The target is 3-isopropylmalate dehydratase from Flavobacteriaceae, possibly a single domain of it.

Target sequence: MIQIKDKNGENVEVANLTQAIEQADYFRNFAHSDKLFEKFDRKRQAYWQDMYEKLVAISNLDVEQTKK

Starting nanobody, numbered sequentially along the chain: QVQLVESGGGLVQAGGSLRLSCAASGNILTNYLAGWYRQTPGSQRELVATILRLSVFSAGNTNYVDSVKGRFTISGDNAKNTVYLQMSSLKPEDTAVYYCNLFLFDSSGRRTDAYWGQGTQVTVSS

Backbone model:
């Protein structure tokens, strides 16, 4: 179980790193087609971009350790 | 095959509270984006609040339109397959038909389905 501090400062538990990266990658790019929702979409995308970067950084640390 | 059943609308005086419910059939609320939208006659539908719940993460991600922040709370109860909108400190300008929207996602985050409710009237008297 991995714990990450999100963009809002809340601790979030992550059950599966690979799936979490996939979901964060999807939602950092997710947007409604209707421009009425642009403000909500950008705020959500920013949250998931931050989460994506943190998850990828953890994954890269695991890869570097296993290369040893 | 998910059906959305909305409830909790009605007439309330300014300053009052209501809780809207959006119950989903089928016991499959694990990865979803739910939203509450509202519309008055002659206007475009406005997104009010959203909650994104993904089973890999312990907590939902919520967003609100500025006009309802601090007054409205969106939440989900996965055991009941229900999404709620708790509305407090209601104002006459909150009067509208409120719609529930639900997107379902698979474990990879790809959208599998999208559903809308029929709407429930909220009327706030001054």
């Amino acid at each position: 179980m991995i714990q990450i501090k999100d963009k809002n400062g809340e601790n979030v538990e992550v059950a599966n790193l690979t799936q979490a990266i996939e979901q964060a990658d999807y939602f950092r790019n997710f947007a409604h087609s209707d421009k009425l929702f642009e403000k909500f979409d950008r705020k959500r995308q920013a949250y998931w971009q931050d989460m994506y970067e943190k998850l990828v950084a953890i994954s890269n640390l695991d890869v570097e350790q296993t290369k040893k | 095959q998910v059906q959305l059943v909305e409830s909790g609308g009605g007439l309330v005086q300014a300053g009052g509270s209501l809780r809207l419910s959006c119950a989903a059939s089928g016991n499959i609320l694990t990865n979803y984006l739910a939203g509450w939208y509202r519309q008055t006659p002659g206007s475009q539908r406005e997104l009010v609040a959203t909650i994104l719940r993904l089973s890999v993460f312990s907590a939902g991600n919520t967003n609100y339109v500025d006009s309802v922040k601090g007054r409205f709370t969106i939440s989900g109860d996965n055991a009941k397959n229900t999404v709620y909108l708790q509305m407090s400190s209601l104002k006459p300008e909150d009067t509208a038909v409120y719609y529930c929207n639900l997107f379902l996602f698979d474990s990879s985050g790809r959208r599998t389905d999208a559903y809308w409710g029929q709407g429930t009237q909220v009327t706030v008297s001054s």

Every structure and outcome here is a computed prediction, and no binding has been measured.

The first candidate carries L33N and S107N and ranks lower than the starting design. The binder's Leu33, in CDR1, lies against the target's Phe30 and Arg44, while Ser107, in CDR3, hydrogen-bonds through its backbone to the target's Gln23. The mutant cannot be placed reliably. Losing leucine's nonpolar surface may matter, but the two mutations cannot be separated.

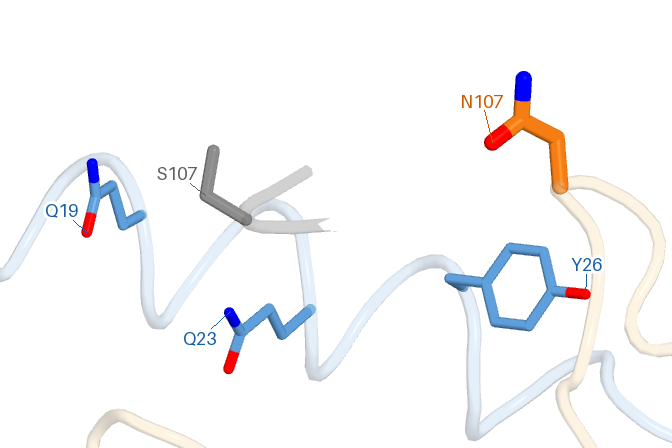
S107N laid onto the earlier pose near target Gln19, Gln23 and Tyr26, with the old side chain gray, the new one orange and target residues blue. Only one of the repeated predictions is pictured each time, with dashes for its possible hydrogen bonds; a bond that most other predictions lack is treated as absent in the text.

Next come L52N and F57Y, both in CDR2, which are disfavored and leave the pose uncertain. The binder's Leu52 rests on the target's Phe27 and Trp48, and its Phe57 fills a pocket lined by target Val12, Val14, Ala20, Trp48, Met51 and Leu55. Both mutations bring polar groups to greasy surroundings, probably shedding water without gaining a partner.

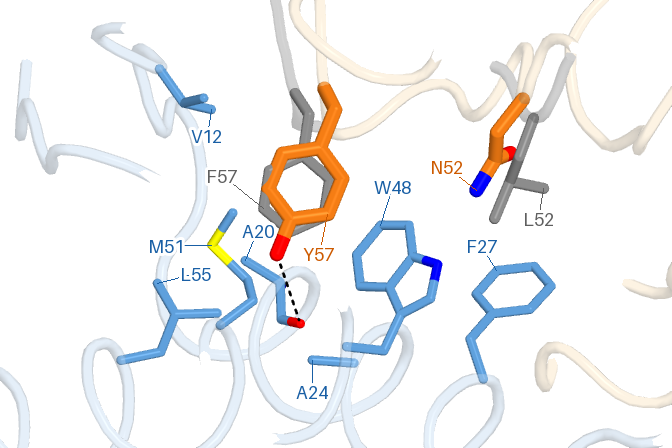
F57Y and L52N among target Val12, Phe27, Trp48 and Met51.

With L54V, F57L and D106Y, the design ranks worse, and no dependable pose emerges. The binder's Leu54 covers target Gln23, Phe27 and Trp48, whereas Asp106 only grazes Gln23. Valine and leucine keep CDR2 hydrophobic but are smaller than what they replace, so they may underfill the site.

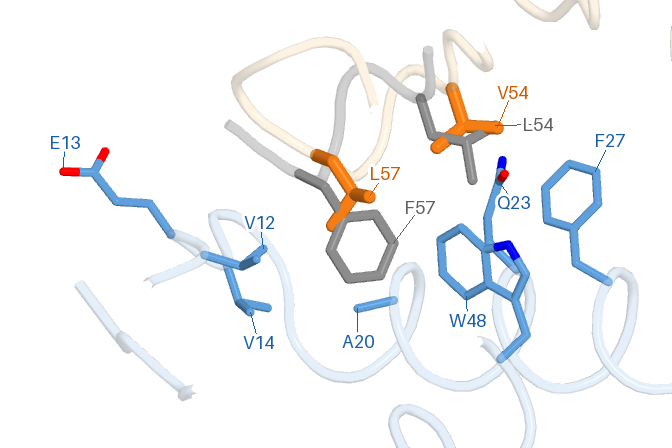
F57L and L54V near target Val12, Ala20, Phe27 and Trp48.

The combination of L33N, V56L and S58N is expected to hurt. The binder's Val56 and Ser58 make backbone hydrogen bonds with target Ala15 and Glu13, rather like an added strand, and Val56 nestles against target Asn16, Gln19 and Ala20. Bulkier side chains might disturb that pairing, but the mutant's placement is too uncertain to tell.

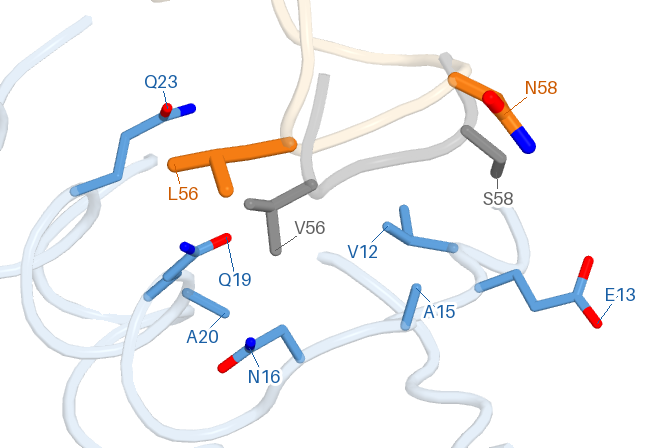
V56L and S58N beside target Glu13, Ala15 and Gln19.

A candidate with I28N, S108G and D113G ranks far higher and becomes the best design so far. None of the new residues holds a steady contact, and of the old ones only Ser108 brushed the target, at Glu22 and Gln23. Elsewhere, the binder's Thr50 meets target Phe40 and its Asn61 hydrogen-bonds to Trp48, while its Tyr37 loses a bond to His32. The glycines may let CDR3 relax, though the contacts do not explain so large a gain.

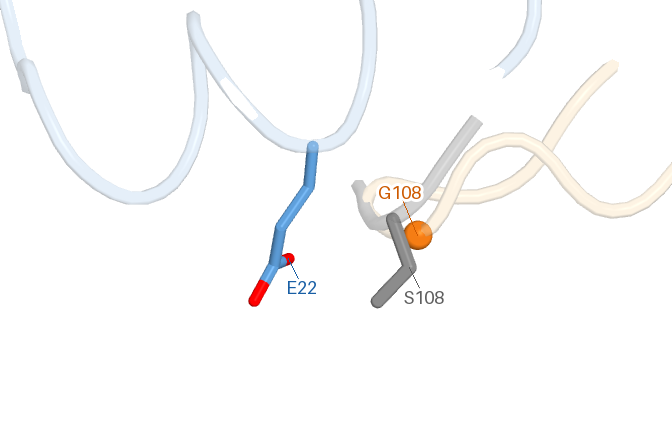
S108G near target Glu22.

On this new background, L33Q, L52F and F57H are strongly disfavored, with no trustworthy pose. The binder's Leu33 now touches just Arg44 of the target. Phenylalanine at 52 could crowd target Phe27 and Trp48, and histidine is a smaller, more polar ring than the one it replaces in the pocket.

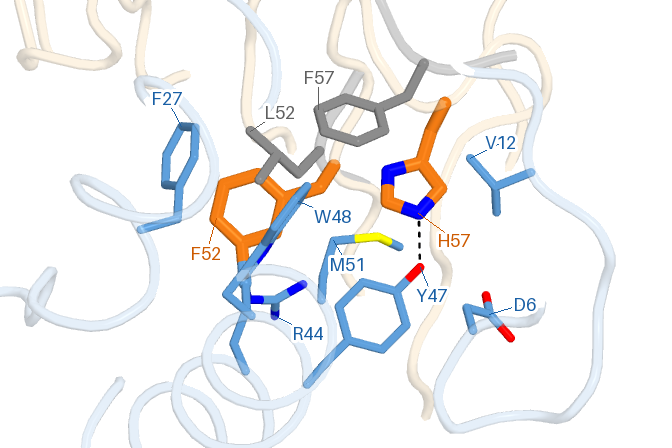
F57H and L52F near target Val12, Phe27, Trp48 and Met51.

The set F57R, F105L and D106E ranks much lower. The binder's Phe105 had lain against target Tyr26 and Phe27. Now the nanobody sits differently: its Arg57 and Glu106 find no stable partner, and Leu105 merely skims target Ala57 and Asn60. A charge in the hydrophobic pocket would be costly, which plausibly explains the move.

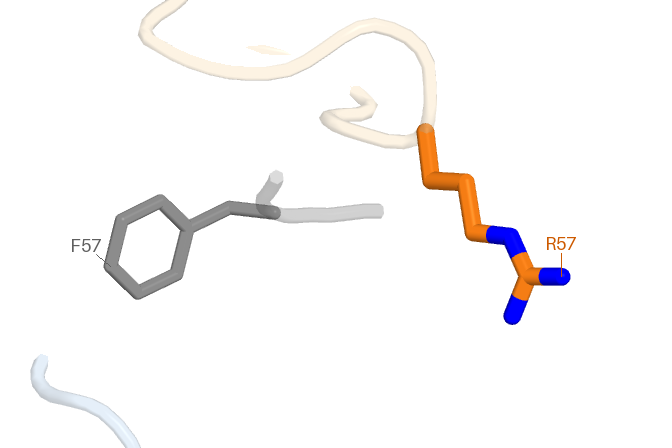
F57R, with the old binder laid onto the new pose and no target residue close enough to draw.

Together, L33I, R53G and S107R are expected to hurt considerably, and the pose becomes unreliable. Isoleucine changes the shape presented to target Arg44. The binder's Arg53 has no steady target contact, but glycine there could loosen CDR2 between Leu52 and Leu54. The contacts do not identify the cause.

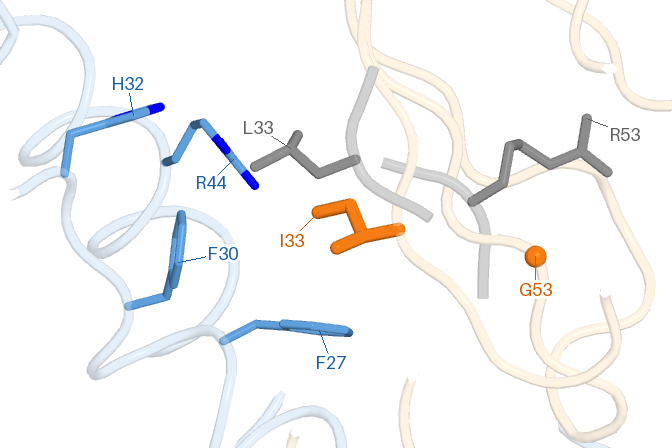
L33I and R53G with target Phe27, Phe30, His32 and Arg44.

The pair S58G and F103Y ranks far worse. The binder's Gly58 keeps the backbone pairing with target Glu13 but gives up serine's additional hydrogen bond and packing there. Its Tyr103 reaches target His32, which Phe103 no longer held, and its Asn61 bonds to Arg44. These gains apparently fall short, perhaps because the serine steadies the loop.

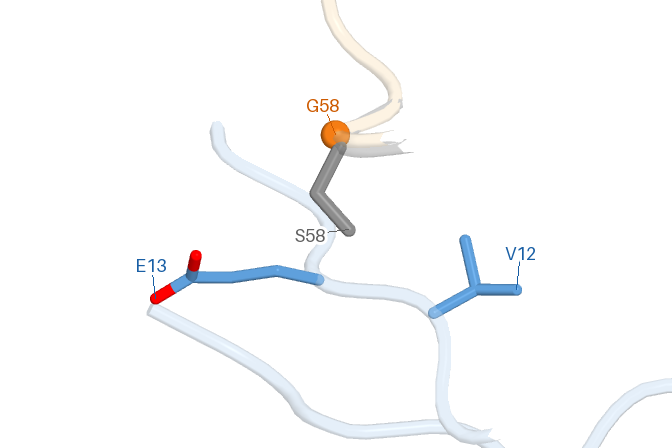
S58G beside target Val12 and Glu13.

The calculation favors S55A, F103E and S107R, and all three are carried forward. The binder's Glu103 lies against target His32 and hydrogen-bonds to it, a natural role for a carboxylate. Arg107 keeps the backbone bond to target Gln23, and position 55 still has no steady contact. The binder's Tyr37 also gains target Leu36, its Phe105 gains Phe30, and its Gly109 backbone bonds to Tyr26. Glu103 is the most direct explanation, though not an isolated one.

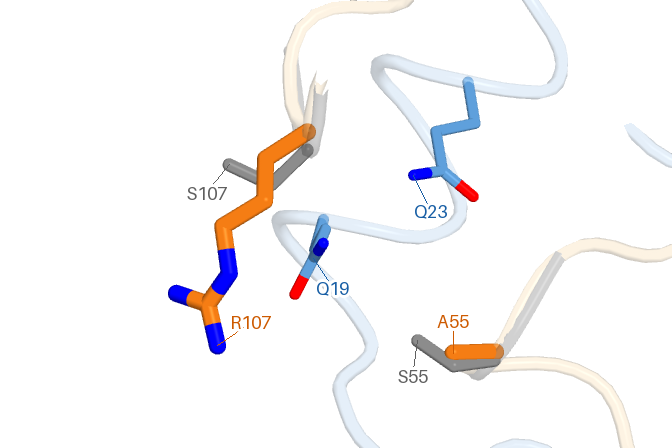
S107R and S55A near target Gln19 and Gln23.

Adding L54F and G108E makes the design rank far lower, without a credible pose. Phenylalanine needs more room than the binder's Leu54 against target Gln23, Phe27 and Trp48. Glutamate puts bulk and charge where the binder's Gly108 passes lightly by target Tyr26, and may restrict the turn of CDR3.

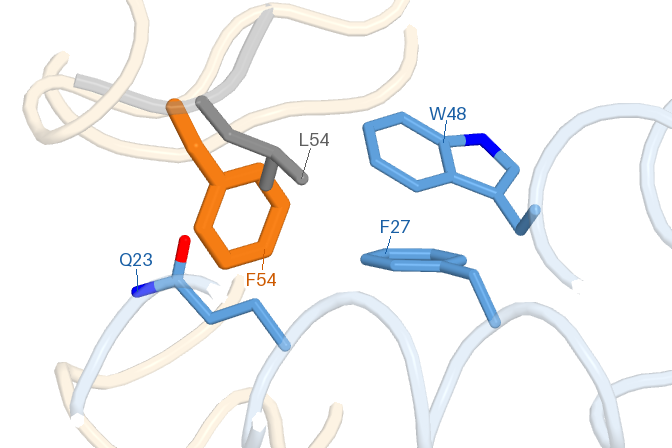
L54F against target Gln23, Phe27 and Trp48.

The candidate with L33Y, F105G and R107N is heavily disfavored. The binder's Tyr33 gains contact with target His32 and a hydrogen bond to Arg44, and its Asn107 backbone bonds to both Gln19 and Gln23. Gly105, however, abandons the target's aromatic Tyr26, Phe27 and Phe30, while binder Glu103 and Gly109 also lose contacts. The extra polar bonds seem a poor exchange for a buried ring.

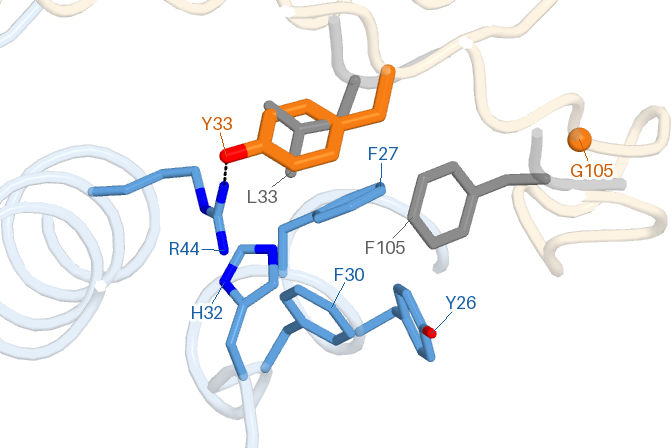
L33Y and F105G near target Tyr26, Phe27, Phe30, His32 and Arg44.

R107Y with G109V ranks higher, and this becomes the best design so far. The binder's Tyr107 preserves the backbone bond to target Gln23. Val109 trades glycine's bond to target Tyr26 for packing against Glu22, Gln23 and Tyr26, plausibly a good use of a compact nonpolar group on a helix face. In the framework, Arg45 gains a salt bridge to target Asp34 and the Tyr64 backbone bonds to target Lys43, though Tyr37 leaves target Phe37.

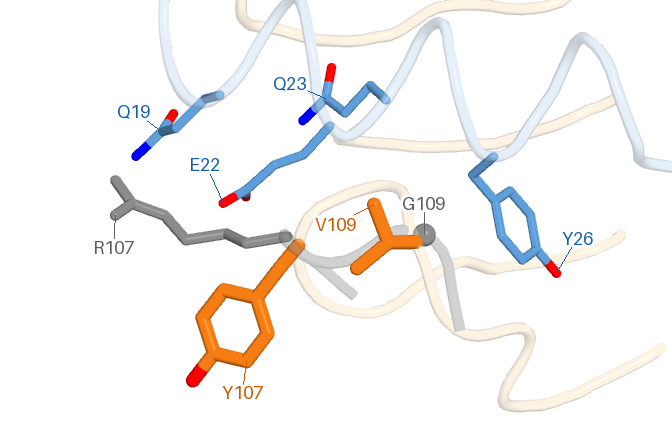
G109V and R107Y along target Gln19, Glu22, Gln23 and Tyr26.

F57H and G108L together rank much worse, and the binder cannot be positioned with confidence. Histidine again brings polar nitrogens to the pocket around target Val12, Trp48 and Met51. Leucine replaces a binder glycine that just skirts target Gln23, Tyr26 and Phe27, where room may be limited.

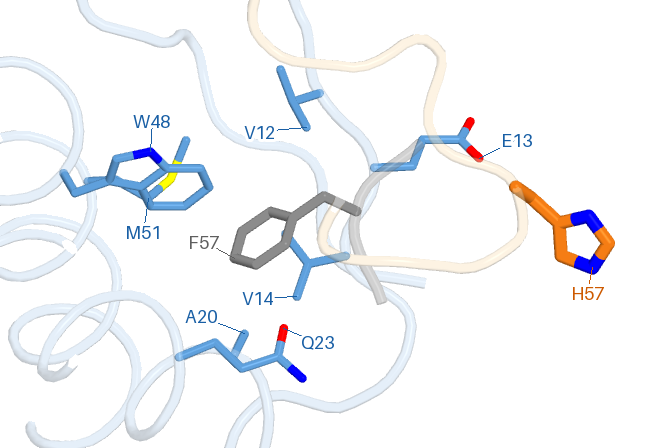
F57H laid onto the earlier pose, among target Val12, Val14, Ala20, Trp48 and Met51.

A large setback is predicted for L54F, E103D and V109R. The binder's Phe54 keeps leucine's partners, so the ring can be accommodated. The shorter Asp103 loses the hydrogen bond to target His32, Arg109 only brushes target Glu22 and Tyr26, and the Arg45 salt bridge to target Asp34 disappears. The weakened CDR3 contacts look the likelier cause.

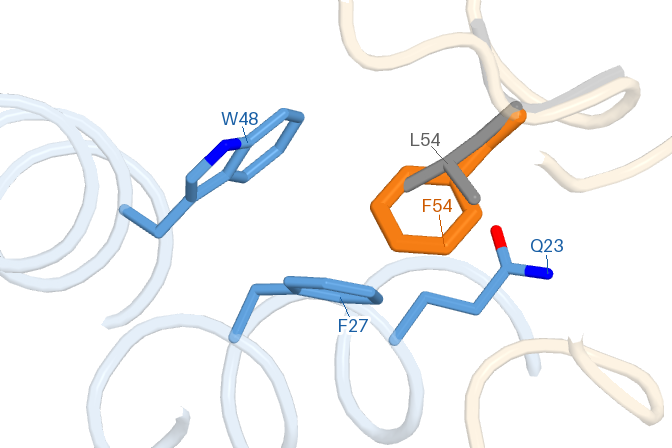
L54F beside target Gln23, Phe27 and Trp48.

With E103L, Y107S and G108S, the design ranks lower. The binder's Leu103 still touches target His32 but cannot hydrogen-bond to it. Ser107 keeps the backbone bond to target Gln23, and Ser108 hardly reaches target Glu22. Contacts shift elsewhere: the binder gains some at Leu33, Thr50 and Val109, but its Phe105 loses target Phe30 and its Asn63 and Tyr64 lose Lys43.

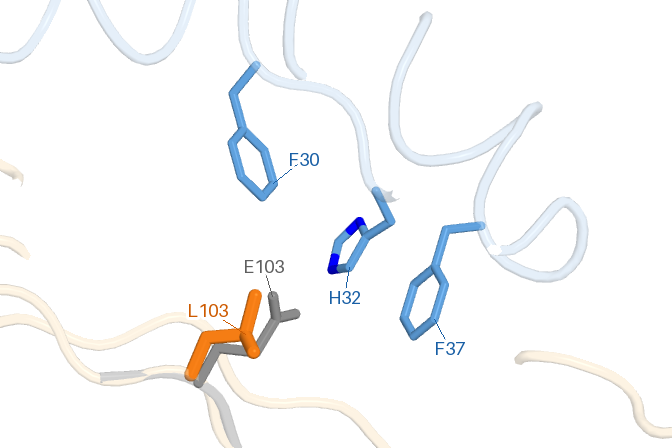
E103L near target Phe30, His32 and Phe37.

The mutations L33T, Y107E and R111H are expected to hurt badly. The binder's Thr33 swaps packing against target Arg44 for a hydrogen bond, Glu107 retains the backbone bond to target Gln23, and His111 is as marginal as the arginine was. Binder Arg45 loses target Asp34 and Leu36, and Leu47 also loses Leu36. Glutamate near target Glu22 may be unwelcome, but the local contacts explain little.

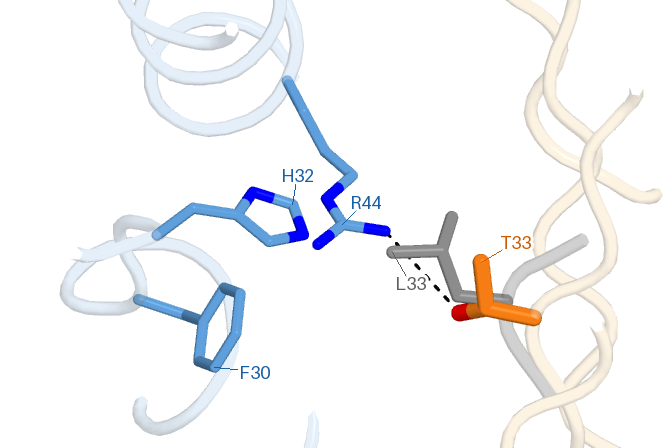
L33T near target Phe30, His32 and Arg44.

The calculation strongly disfavors F57I with G108N. The binder's Ile57 reaches target Ala20 and Trp48 but misses Val12, Val14, Met51 and Leu55, suggesting that hydrophobicity is insufficient without the ring's size and shape. Asn108 makes no lasting contact. Despite small gains elsewhere, binder Ser58 loses its packing against target Glu13, and Arg45 its salt bridge.

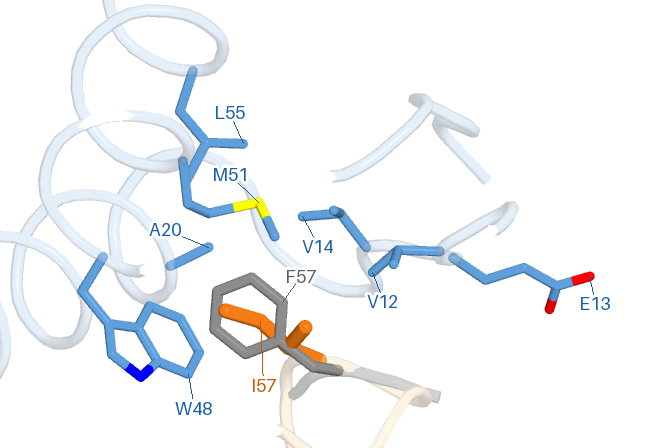
F57I among target Val12, Val14, Ala20, Trp48, Met51 and Leu55.

Y107S and G108S, this time with Glu103 retained, rank worse, so the pair is unfavorable even without E103L. The binder's Ser107 still bonds to target Gln23, and Ser108 has no steady partner. Val109 gains target Phe27, but binder Arg45, Leu54 and Tyr64 lose their links to target Asp34, Gln23 and Lys43, respectively. The serines may act indirectly, through the shape of CDR3.

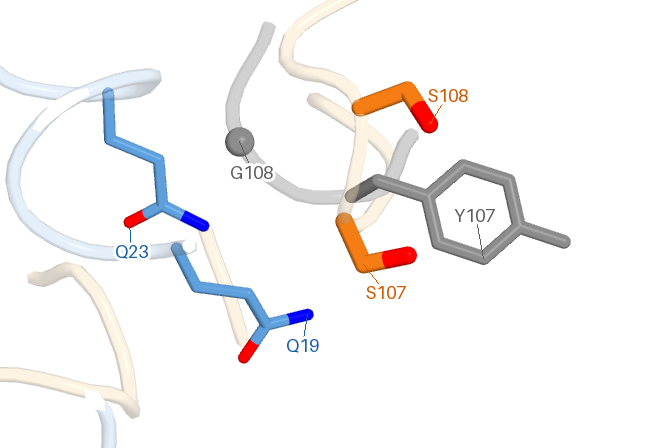
Y107S and G108S near target Gln19 and Gln23.

The best design overall carries I28N, S55A, F103E, S107Y, S108G, G109V and D113G. It ranks far higher than the start, and its interface is predicted with confidence.

Final sequence: QVQLVESGGGLVQAGGSLRLSCAASGNNLTNYLAGWYRQTPGSQRELVATILRLAVFSAGNTNYVDSVKGRFTISGDNAKNTVYLQMSSLKPEDTAVYYCNLELFDYGVRRTGAYWGQGTQVTVSS

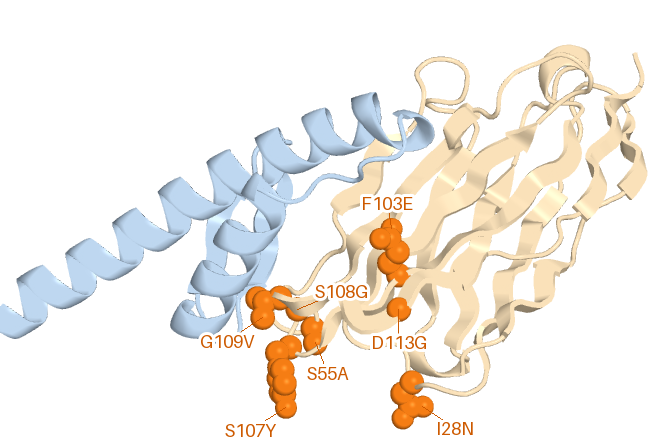
The final complex, with the target pale blue, the binder pale orange and side chains that differ from the start as orange spheres.

The predictions favor a binder built around a hydrophobic CDR2, though mutations always came in groups and individual preferences are inferred. Binder Phe57 fills the pocket between target Val12, Val14, Ala20, Trp48, Met51 and Leu55, and every candidate replacing it ranks lower. Leu52 and Leu54 cover target Phe27 and Trp48, while Val56 and Ser58 pair with the target's backbone at Ala15 and Glu13.

In CDR3, the calculation prefers phenylalanine at 105 against the target's aromatic patch, a glutamate at 103 long enough to reach target His32, glycine at 108 and a compact nonpolar residue at 109. Position 107 bonds through its backbone, with tyrosine in the top-ranked design. Leucine remains favored at binder position 33, beside target Arg44, and the framework contributes by covering target Leu36, Phe37 and Phe40 and pairing its Arg45 with target Asp34. The predictions argue against polar or undersized residues in the CDR2 core, adding a side chain at 108, and trading nonpolar packing for extra hydrogen bonds at the rim.